# Substitutions in a nanobody designed against RsmD

The starting design was a 125-residue nanobody modelled against RsmD, a 16S rRNA (guanine(966)-N(2))-methyltransferase from Alphaproteobacteria.

Target sequence: MRIISGQYRGRKLLSPSNQDIRPTSDRMRETMFNILSHAPISLTGANVLDVFAGTGALGLEALSRGAAHVTFFDKHRPSLDLVKRNIALLQAEKKTRIKCVSAPILPRPTAQFNFIFLDPPYNLNVINETIISLKKSGYMAKDCLVIAEYAAANPIEFPDFLKVSTEKTYGEAHFSFLEVIS

Starting nanobody: QVQLVESGGGSVQAGGSLRLSCAASGYTSSINVFGWFRQAPGKEREGVAALLTENGRTYYADSVKGRFTVSLDNAKNTVYLQMNSLKPEDTALYYCAATTDDYAFLFLPESYSYWGQGTQVTVSA

The two are predicted to dock like this:
Amino acid sequence: MRIISGQYRGRKLLSPSNQDIRPTSDRMRETMFNILSHAPISLTGANVLDVFAGTGALGLEALSRGAAHVTFFDKHRPSLDLVKRNIALLQAEKKTRIKCVSAPILPRPTAQFNFIFLDPPYNLNVINETIISLKKSGYMAKDCLVIAEYAAANPIEFPDFLKVSTEKTYGEAHFSFLEVIS
Amino acid sequence: QVQLVESGGGSVQAGGSLRLSCAASGYTSSINVFGWFRQAPGKEREGVAALLTENGRTYYADSVKGRFTVSLDNAKNTVYLQMNSLKPEDTALYYCAATTDDYAFLFLPESYSYWGQGTQVTVSA
């Protein structure tokens, strides 16, 4: 796995030691972030949340492309240890934060986020519950963009407070880019 | 290259209905998103409806949701906008738009490469 663009471009990230942690492919991340580069809000200076961090590849790509700060949630300790090691490789400790969180159960937020990534394992059907919890707990900034990845075979109807800004199918994965209705 | 030609505009009284058509020609198999936009005098062009050709999903601006329906006839390469319960606020020049890009920001005119000339819809009080 490699950082695709930005200040850490070409840096190799540590891969999972077991198959319980499934990383998003470099090509899928490239597609997602190319779409984001045309979005009406910019990653530059943004506060980012990676809710199902896994390896941290999504959050670290956002950091590389100019996010000011990235917070990583995951419920699995091996995933968080891997994220911590990848942060250390990039010397990005000052711009990152890790917390053990079992979404959709969320702690009280310490910040609001401009970008929120939701890439749970496909066998967990938790995207809408997590979105509702994020909204209710106060995680979403006024101009927040939520990026949800889910199985293309299992389409999702999102809550009414979000509108689909764009979407993309890549193989068996589907990405929805969701804006908060103000 | 894609060409789009709208038709079906006209004058109608408030509460009435119109059906707009947009006939696509050229490299139509490459079209991934159709959009309907409108522009009232003195206002910016705004997105009204979008249809994704891959999966048939449709999206609507809040101002028209429940009143307007977008659909596609693949055999005729024609997208339709059924406009019901029309209001004077719906008076505008209506444009069909398309992109061959494999995504679009649905209500952002800059995401669309191909545009029709527009068809006028006028709704009387």
């Amino acid at each position: 796995m490699r950082i695709i663009s930005g200040q850490y471009r070409g840096r190799k990230l540590l891969s999972p030691s077991n198959q319980d942690i499934r990383p998003t492919s470099d090509r899928m991340r490239e597609t997602m972030f190319n779409i984001l580069s045309h979005a009406p809000i910019s990653l530059t200076g943004a506060n980012v949340l990676d809710v199902f961090a896994g390896t941290g590849a999504l959050g670290l790509e956002a950091l590389s492309r100019g996010a000011a700060h990235v917070t990583f949630f995951d419920k699995h300790r091996p995933s968080l240890d891997l994220v911590k090691r990848n942060i250390a490789l990039l010397q990005a400790e000052k711009k990152t934060r890790i917390k053990c969180v079992s979404a959709p159960i969320l702690p009280r937020p310490t910040a609001q986020f401009n970008f929120i990534f939701l890439d749970p394992p496909y066998n967990l059907n938790v995207i809408n519950e997590t979105i509702i919890s994020l909204k209710k707990s106060g995680y979403m900034a006024k101009d927040c963009l939520v990026i949800a990845e889910y199985a293309a075979a299992n389409p999702i109807e999102f809550p009414d407070f979000l509108k689909v800004s764009t979407e993309k199918t890549y193989g068996e994965a589907h990405f929805s880019f969701l804006e908060v209705i103000s | 290259q894609v060409q789009l030609v709208e038709s079906g505009g006209g004058s109608v009284q408030a509460g009435g209905s119109l059906r707009l058509s947009c006939a696509a020609s050229g490299y139509t198999s490459s079209i991934n998103v159709f959009g309907w936009f409108r522009q009232a005098p003195g206002k910016e062009r705004e997105g009204v409806a979008a249809l994704l050709t891959e999966n048939g999903r449709t999206y609507y601006a809040d101002s028209v949701k429940g009143r307007f329906t977008v659909s596609l006839d693949n055999a005729k390469n024609t997208v339709y906008l059924q406009m019901n319960s029309l209001k004077p606020e719906d008076t505008a020049l209506y444009y069909c738009a398309a992109t061959t890009d494999d995504y679009a920001f649905l209500f952002l005119p800059e995401s669309y490469s191909y545009w029709g000339q527009g068809t006028q819809v006028t709704v009387s009080a």

Positions are numbered sequentially along each chain, without an antibody numbering scheme. All structures and binding effects here were computed, and none was measured.

The nanobody sat on the target through two loops. In CDR2, L52, N55, R57 and Y59 gathered around target E167. In CDR3, the backbones of A104 and L106 hydrogen-bonded to T166 and S165 on a target strand. Binder F105 lay between that strand and the helix carrying I35 and H38, which Y103 also touched.

## D to Q at position 102 and L to F at position 106

Binder D102 formed a salt bridge with target K168, and L106 rested against S165. The double variant outperformed the start in silico and became the working design.

Q102 had no lasting contact, while F106 kept the backbone hydrogen bond and extended to target T166. Binder Y103 reached target N34 but lost its hydrogen bond to H38. The broader ring may have covered the strand better, though this variant could not separate the two substitutions.

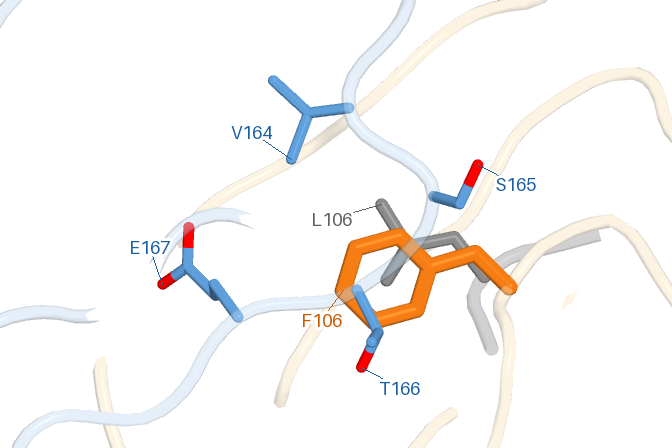
L to F at position 106 beside target V164 to E167, with the old side chain gray, the new one orange and target residues blue. Dashes in these pictures mark polar contacts in a single prediction; the text goes by what most predictions agree on, which may be fewer bonds.

## R to E at position 57 and A to R at position 104

R57 made a salt bridge with target E167 and a hydrogen bond to H174, while A104 bonded to T166 through its backbone. This variant was expected to be a much weaker binder and was dropped.

It could not be placed reliably on the target. A glutamate facing E167 would bring like charges together, and arginine may have been too large for position 104.

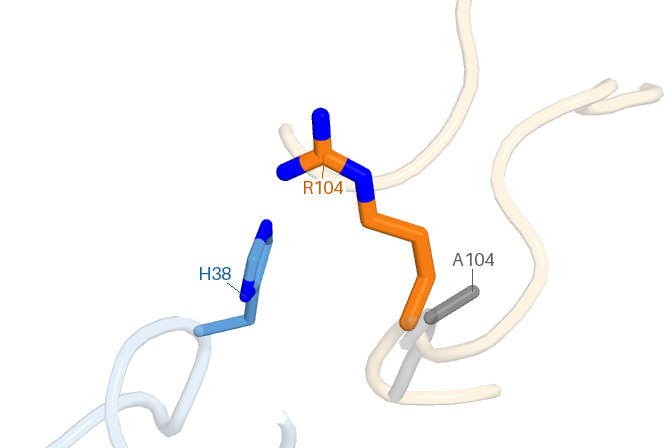
A to R at position 104 near target H38, overlaid on the earlier pose.

## N to S at position 55

N55 hydrogen-bonded to target E167. The serine variant was expected to be a stronger binder, and it became the working design.

S55 only grazed E167, so the contacts did not explain the gain. With binder R57 and Y59 already engaging that carboxylate, another hydrogen bond may have been dispensable.

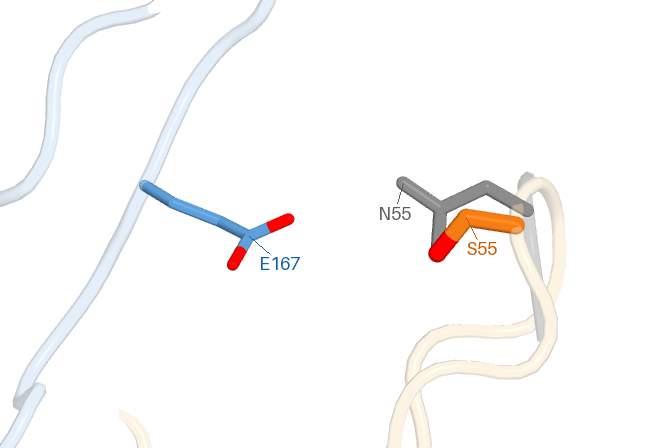
N to S at position 55 beside target E167.

## D to Q at position 101 and F to K at position 107

D101 brushed target H38, and F107 lay against target K163. The pair underperformed badly in silico and was not kept.

No dependable pose emerged. Lysine at 107 would put a positive charge beside K163 and remove a ring suited to that residue's long aliphatic stem. The substitution at 101 may also have contributed.

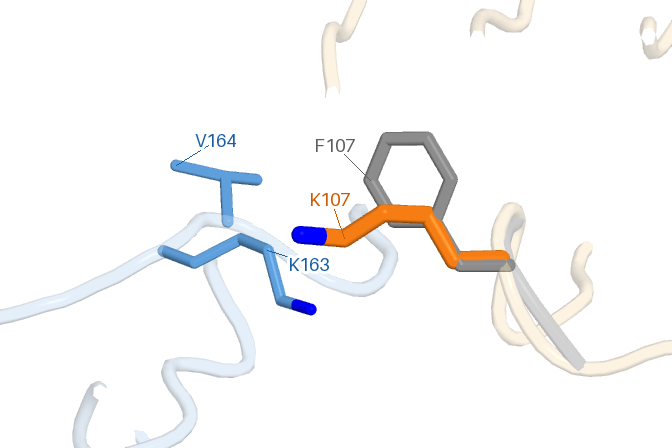
F to K at position 107 near target K163 and V164, overlaid on the earlier pose.

## D to P at position 101 and L to W at position 108

D101 had only its light contact with target H38, and L108 skimmed H38 and P40. The result was expected to be a weaker binder, so the working design stood.

W108 settled against P40, but P101 made no consistent contact. Binder D62 lost touch with target I181, as did Y103 with N34. Either a rigid proline or a bulky tryptophan could have shifted the loop.

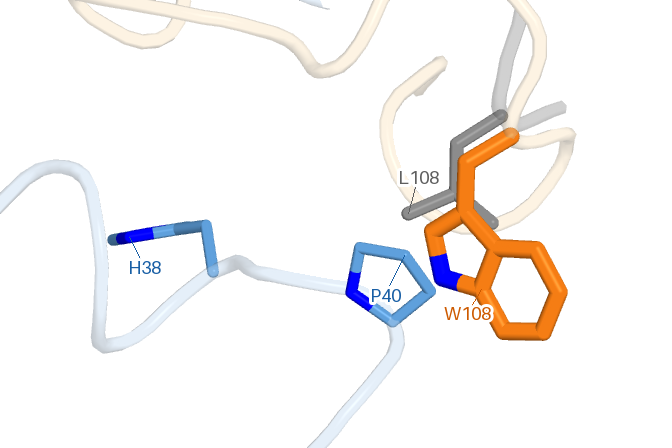
L to W at position 108 beside target H38 and P40.

## S to E at position 55 and D to Y at position 101

Both old residues were peripheral, S55 near target E167 and D101 near H38. In silico, this variant underperformed by a wide margin and was discarded.

Its placement was uncertain. Repulsion between E55 and target E167 was a plausible cause. Every variant replacing D101 had lost ground, perhaps because aspartate supported the loop's shape, but each had carried a second substitution.

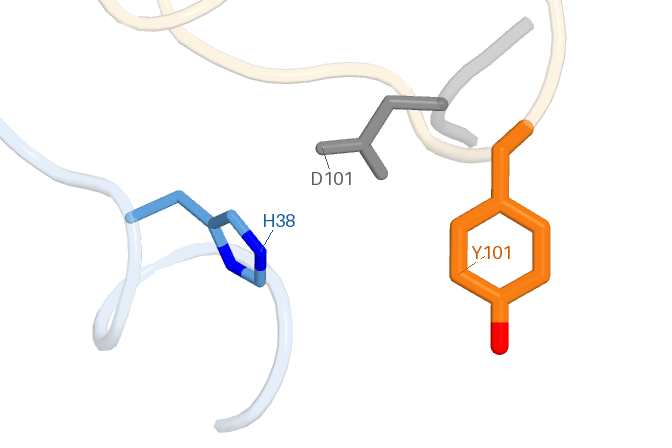
D to Y at position 101 near target H38, overlaid on the earlier pose.

## F to S at position 106

F106 covered target S165 and T166 and made a backbone hydrogen bond with S165. With serine there, the nanobody was expected to be a far weaker binder, and phenylalanine stayed.

The variant had no trustworthy pose. Serine could in principle make the same backbone bond, which suggested that the side chain mattered too.

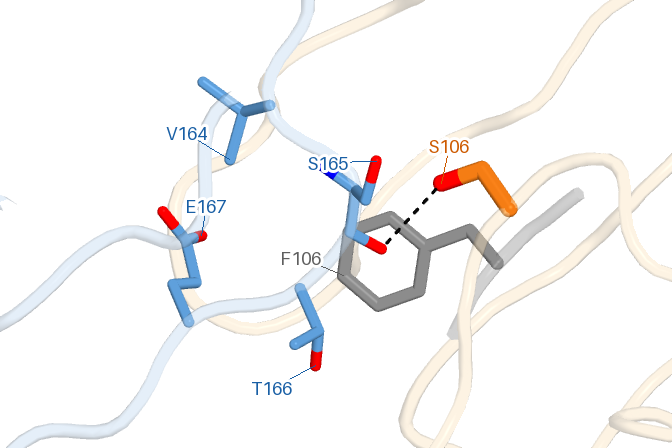
F to S at position 106 beside target V164 to E167.

## L to R at position 108

L108 sat loosely by target H38 and P40. The arginine variant performed about the same in silico and was not adopted.

R108 leaned on P40 and hydrogen-bonded to the backbone of H38 and A39, while binder Y103 gained a hydrogen bond to target N34. The cost of ordering and desolvating an arginine may have offset these additions.

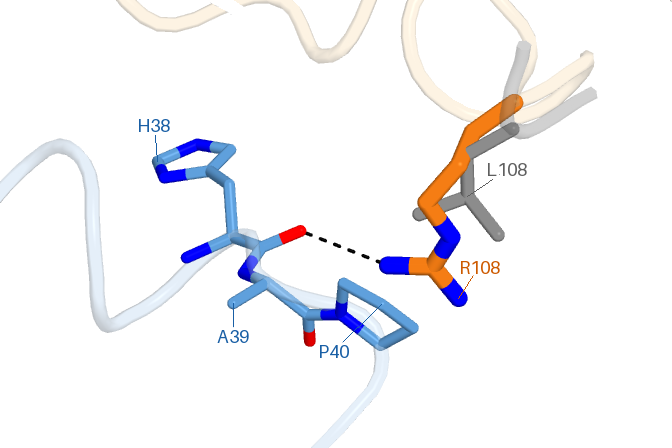
L to R at position 108 beside target H38, A39 and P40.

## Q to L at position 102 and F to Q at position 105

Q102 just reached target K168, whereas F105 nestled among I35, H38, A39, P40, S165, T166 and F177. This combination underperformed severely in silico and was set aside.

No reliable complex was predicted. A polar amide would be a poor fit for that largely nonpolar pocket, although L102 could have shared responsibility.

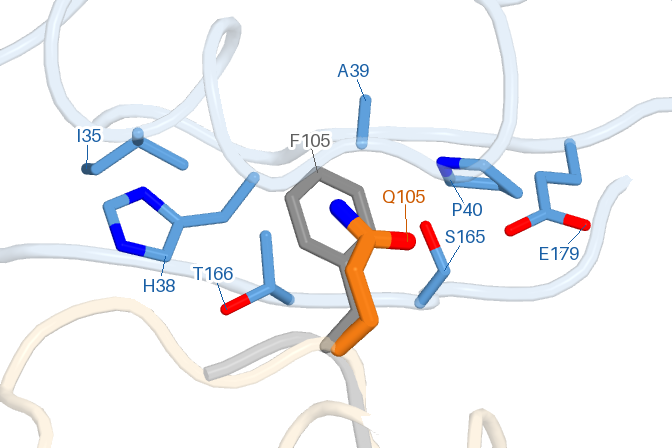
F to Q at position 105 among target I35, H38, P40 and T166, overlaid on the earlier pose.

## F to L at position 106

This restored the starting residue in place of the ring lying over target S165 and T166. The variant was expected to be a much weaker binder and was not retained.

L106 kept the same partners and the backbone bond, and binder F105 even gained target L145, so the contacts did not account for the drop. A flat ring may simply have fitted the strand more closely. The result also pointed to F106 as a contributor to the first variant's gain.

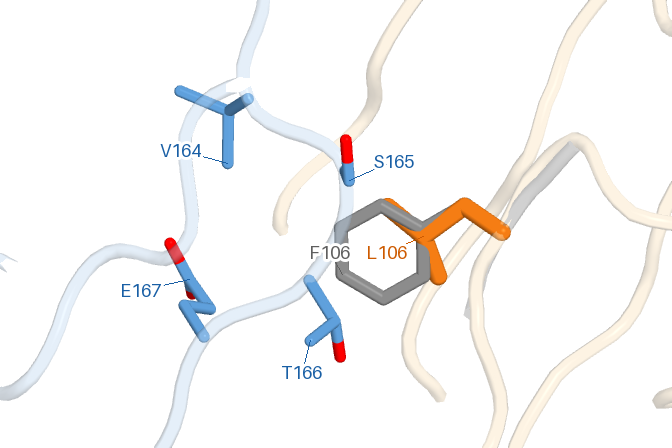
F to L at position 106 beside target V164 to E167.

## R to N at position 57

R57 lay along target E167 and paired with its charge. Asparagine underperformed heavily in silico, leaving arginine in place.

The model could not dock this variant with confidence. A short, neutral side chain cannot make the salt bridge, whose loss could also explain the earlier result with glutamate.

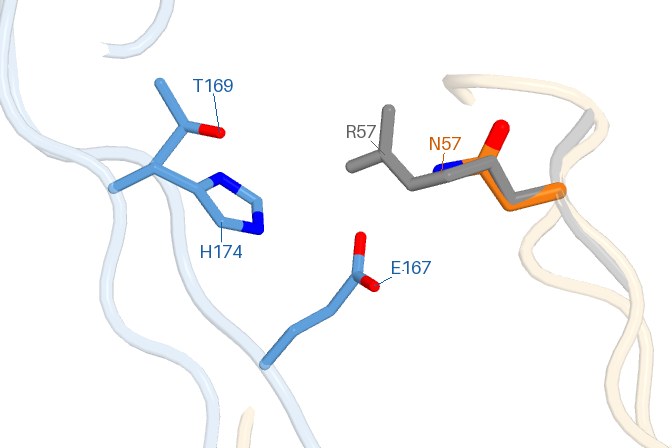
R to N at position 57 near target E167, T169 and H174, overlaid on the earlier pose.

## L to F at position 52

L52 rested against target E167. The phenylalanine variant was expected to be a substantially weaker binder, so leucine remained.

Its binding position was unresolved. The larger, stiffer ring may have crowded the binder residues around E167.

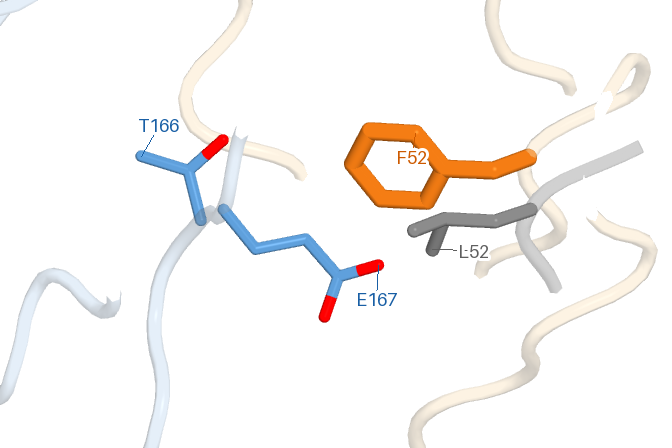
L to F at position 52 beside target T166 and E167.

## L to K at position 52 and F to I at position 106

L52 touched target E167, and F106 spanned S165 and T166. Together, the substitutions underperformed sharply in silico, and neither was carried forward.

There was no credible pose to inspect. Lysine might have complemented E167, but it would also have sat near binder R57. Isoleucine lacked the ring, like the other replacements for F106, so the effect of K52 remained unknown.

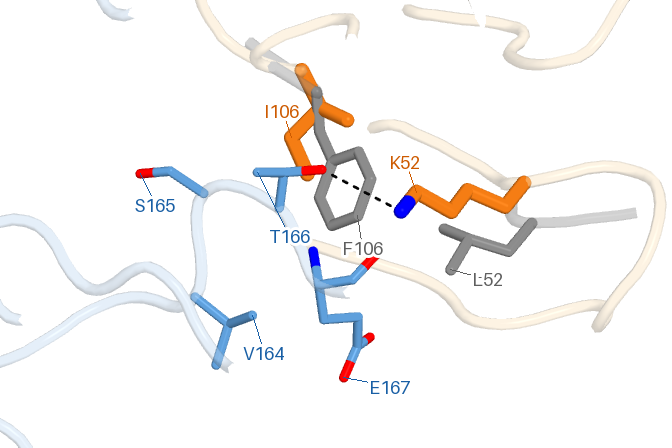
L to K at position 52 and F to I at position 106, with target V164 to E167.

## F to L at position 105

F105 filled the pocket between the target's helix and strand. With leucine, the design was expected to be a far weaker binder, and the substitution was rejected.

The variant could not be positioned reliably. Because leucine is also hydrophobic, the pocket probably needed the ring's size and shape, which glutamine had lacked as well.

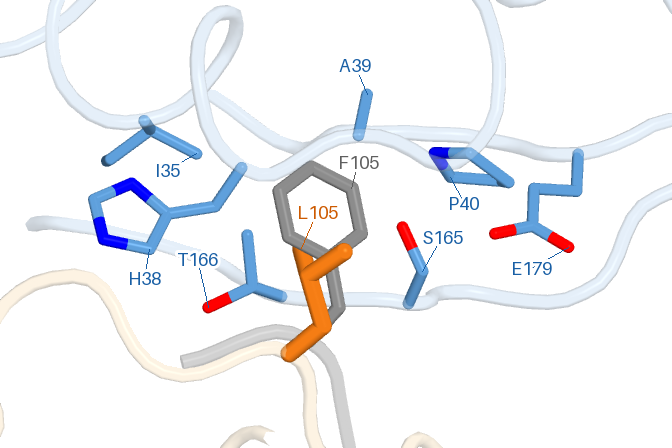
F to L at position 105 among target I35, H38, P40 and T166.

## F to Y at position 107 and L to R at position 108

F107 leaned on target K163, while L108 lightly touched H38 and P40. This variant outperformed the working design in silico and replaced it.

Y107 kept K163 and added S165. R108 rested on P40 without the hydrogen bonds seen earlier. Since R108 alone had been neutral, the gain probably came from tyrosine, either by itself or in cooperation with arginine.

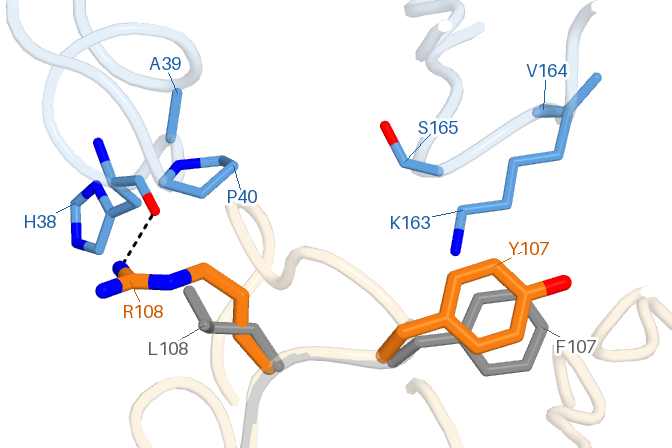
F to Y at position 107 and L to R at position 108, with target H38, P40, K163 and S165.

## The resulting design

The best design carried S55, Q102, F106, Y107 and R108, with Q102 now hydrogen-bonded to target K168. It was expected to be a far stronger binder than the start, although its predicted interface was only moderately confident.

Final nanobody: QVQLVESGGGSVQAGGSLRLSCAASGYTSSINVFGWFRQAPGKEREGVAALLTESGRTYYADSVKGRFTVSLDNAKNTVYLQMNSLKPEDTALYYCAATTDQYAFFYRPESYSYWGQGTQVTVSA

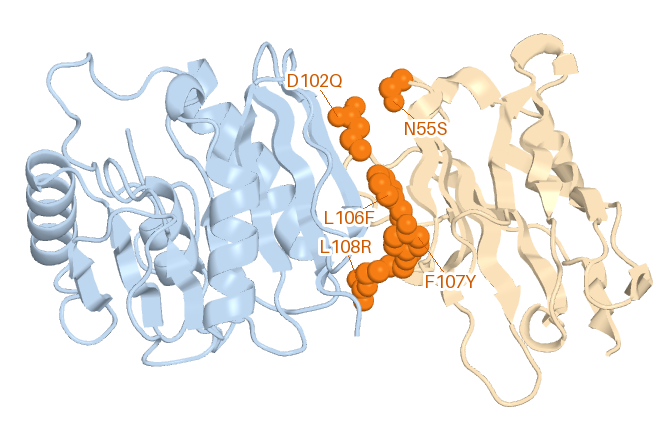
The whole final complex, with the target pale blue, the binder pale orange and side chains that differ from the start as orange spheres.

## What this target wants from a binder

The predictions favored an aromatic CDR3, held to the target strand by backbone hydrogen bonds from positions 104 and 106. They preferred phenylalanine at 105 in the pocket by target I35, H38 and F177, phenylalanine at 106 over S165 and T166, and probably tyrosine at 107 against K163. Binder Y103 touched the helix but was never varied.

Around target E167, they favored arginine at 57, leucine at 52 and a small serine at 55, alongside the unchanged Y59. Position 108 accepted leucine or arginine.

The clearest things to avoid were smaller, nonaromatic residues at 105 or 106, loss of the charge at 57, and a bulky ring at 52. Paired substitutions also argued, less firmly, against acids near target E167, lysine near K163, a large residue at 104, and replacing binder D101.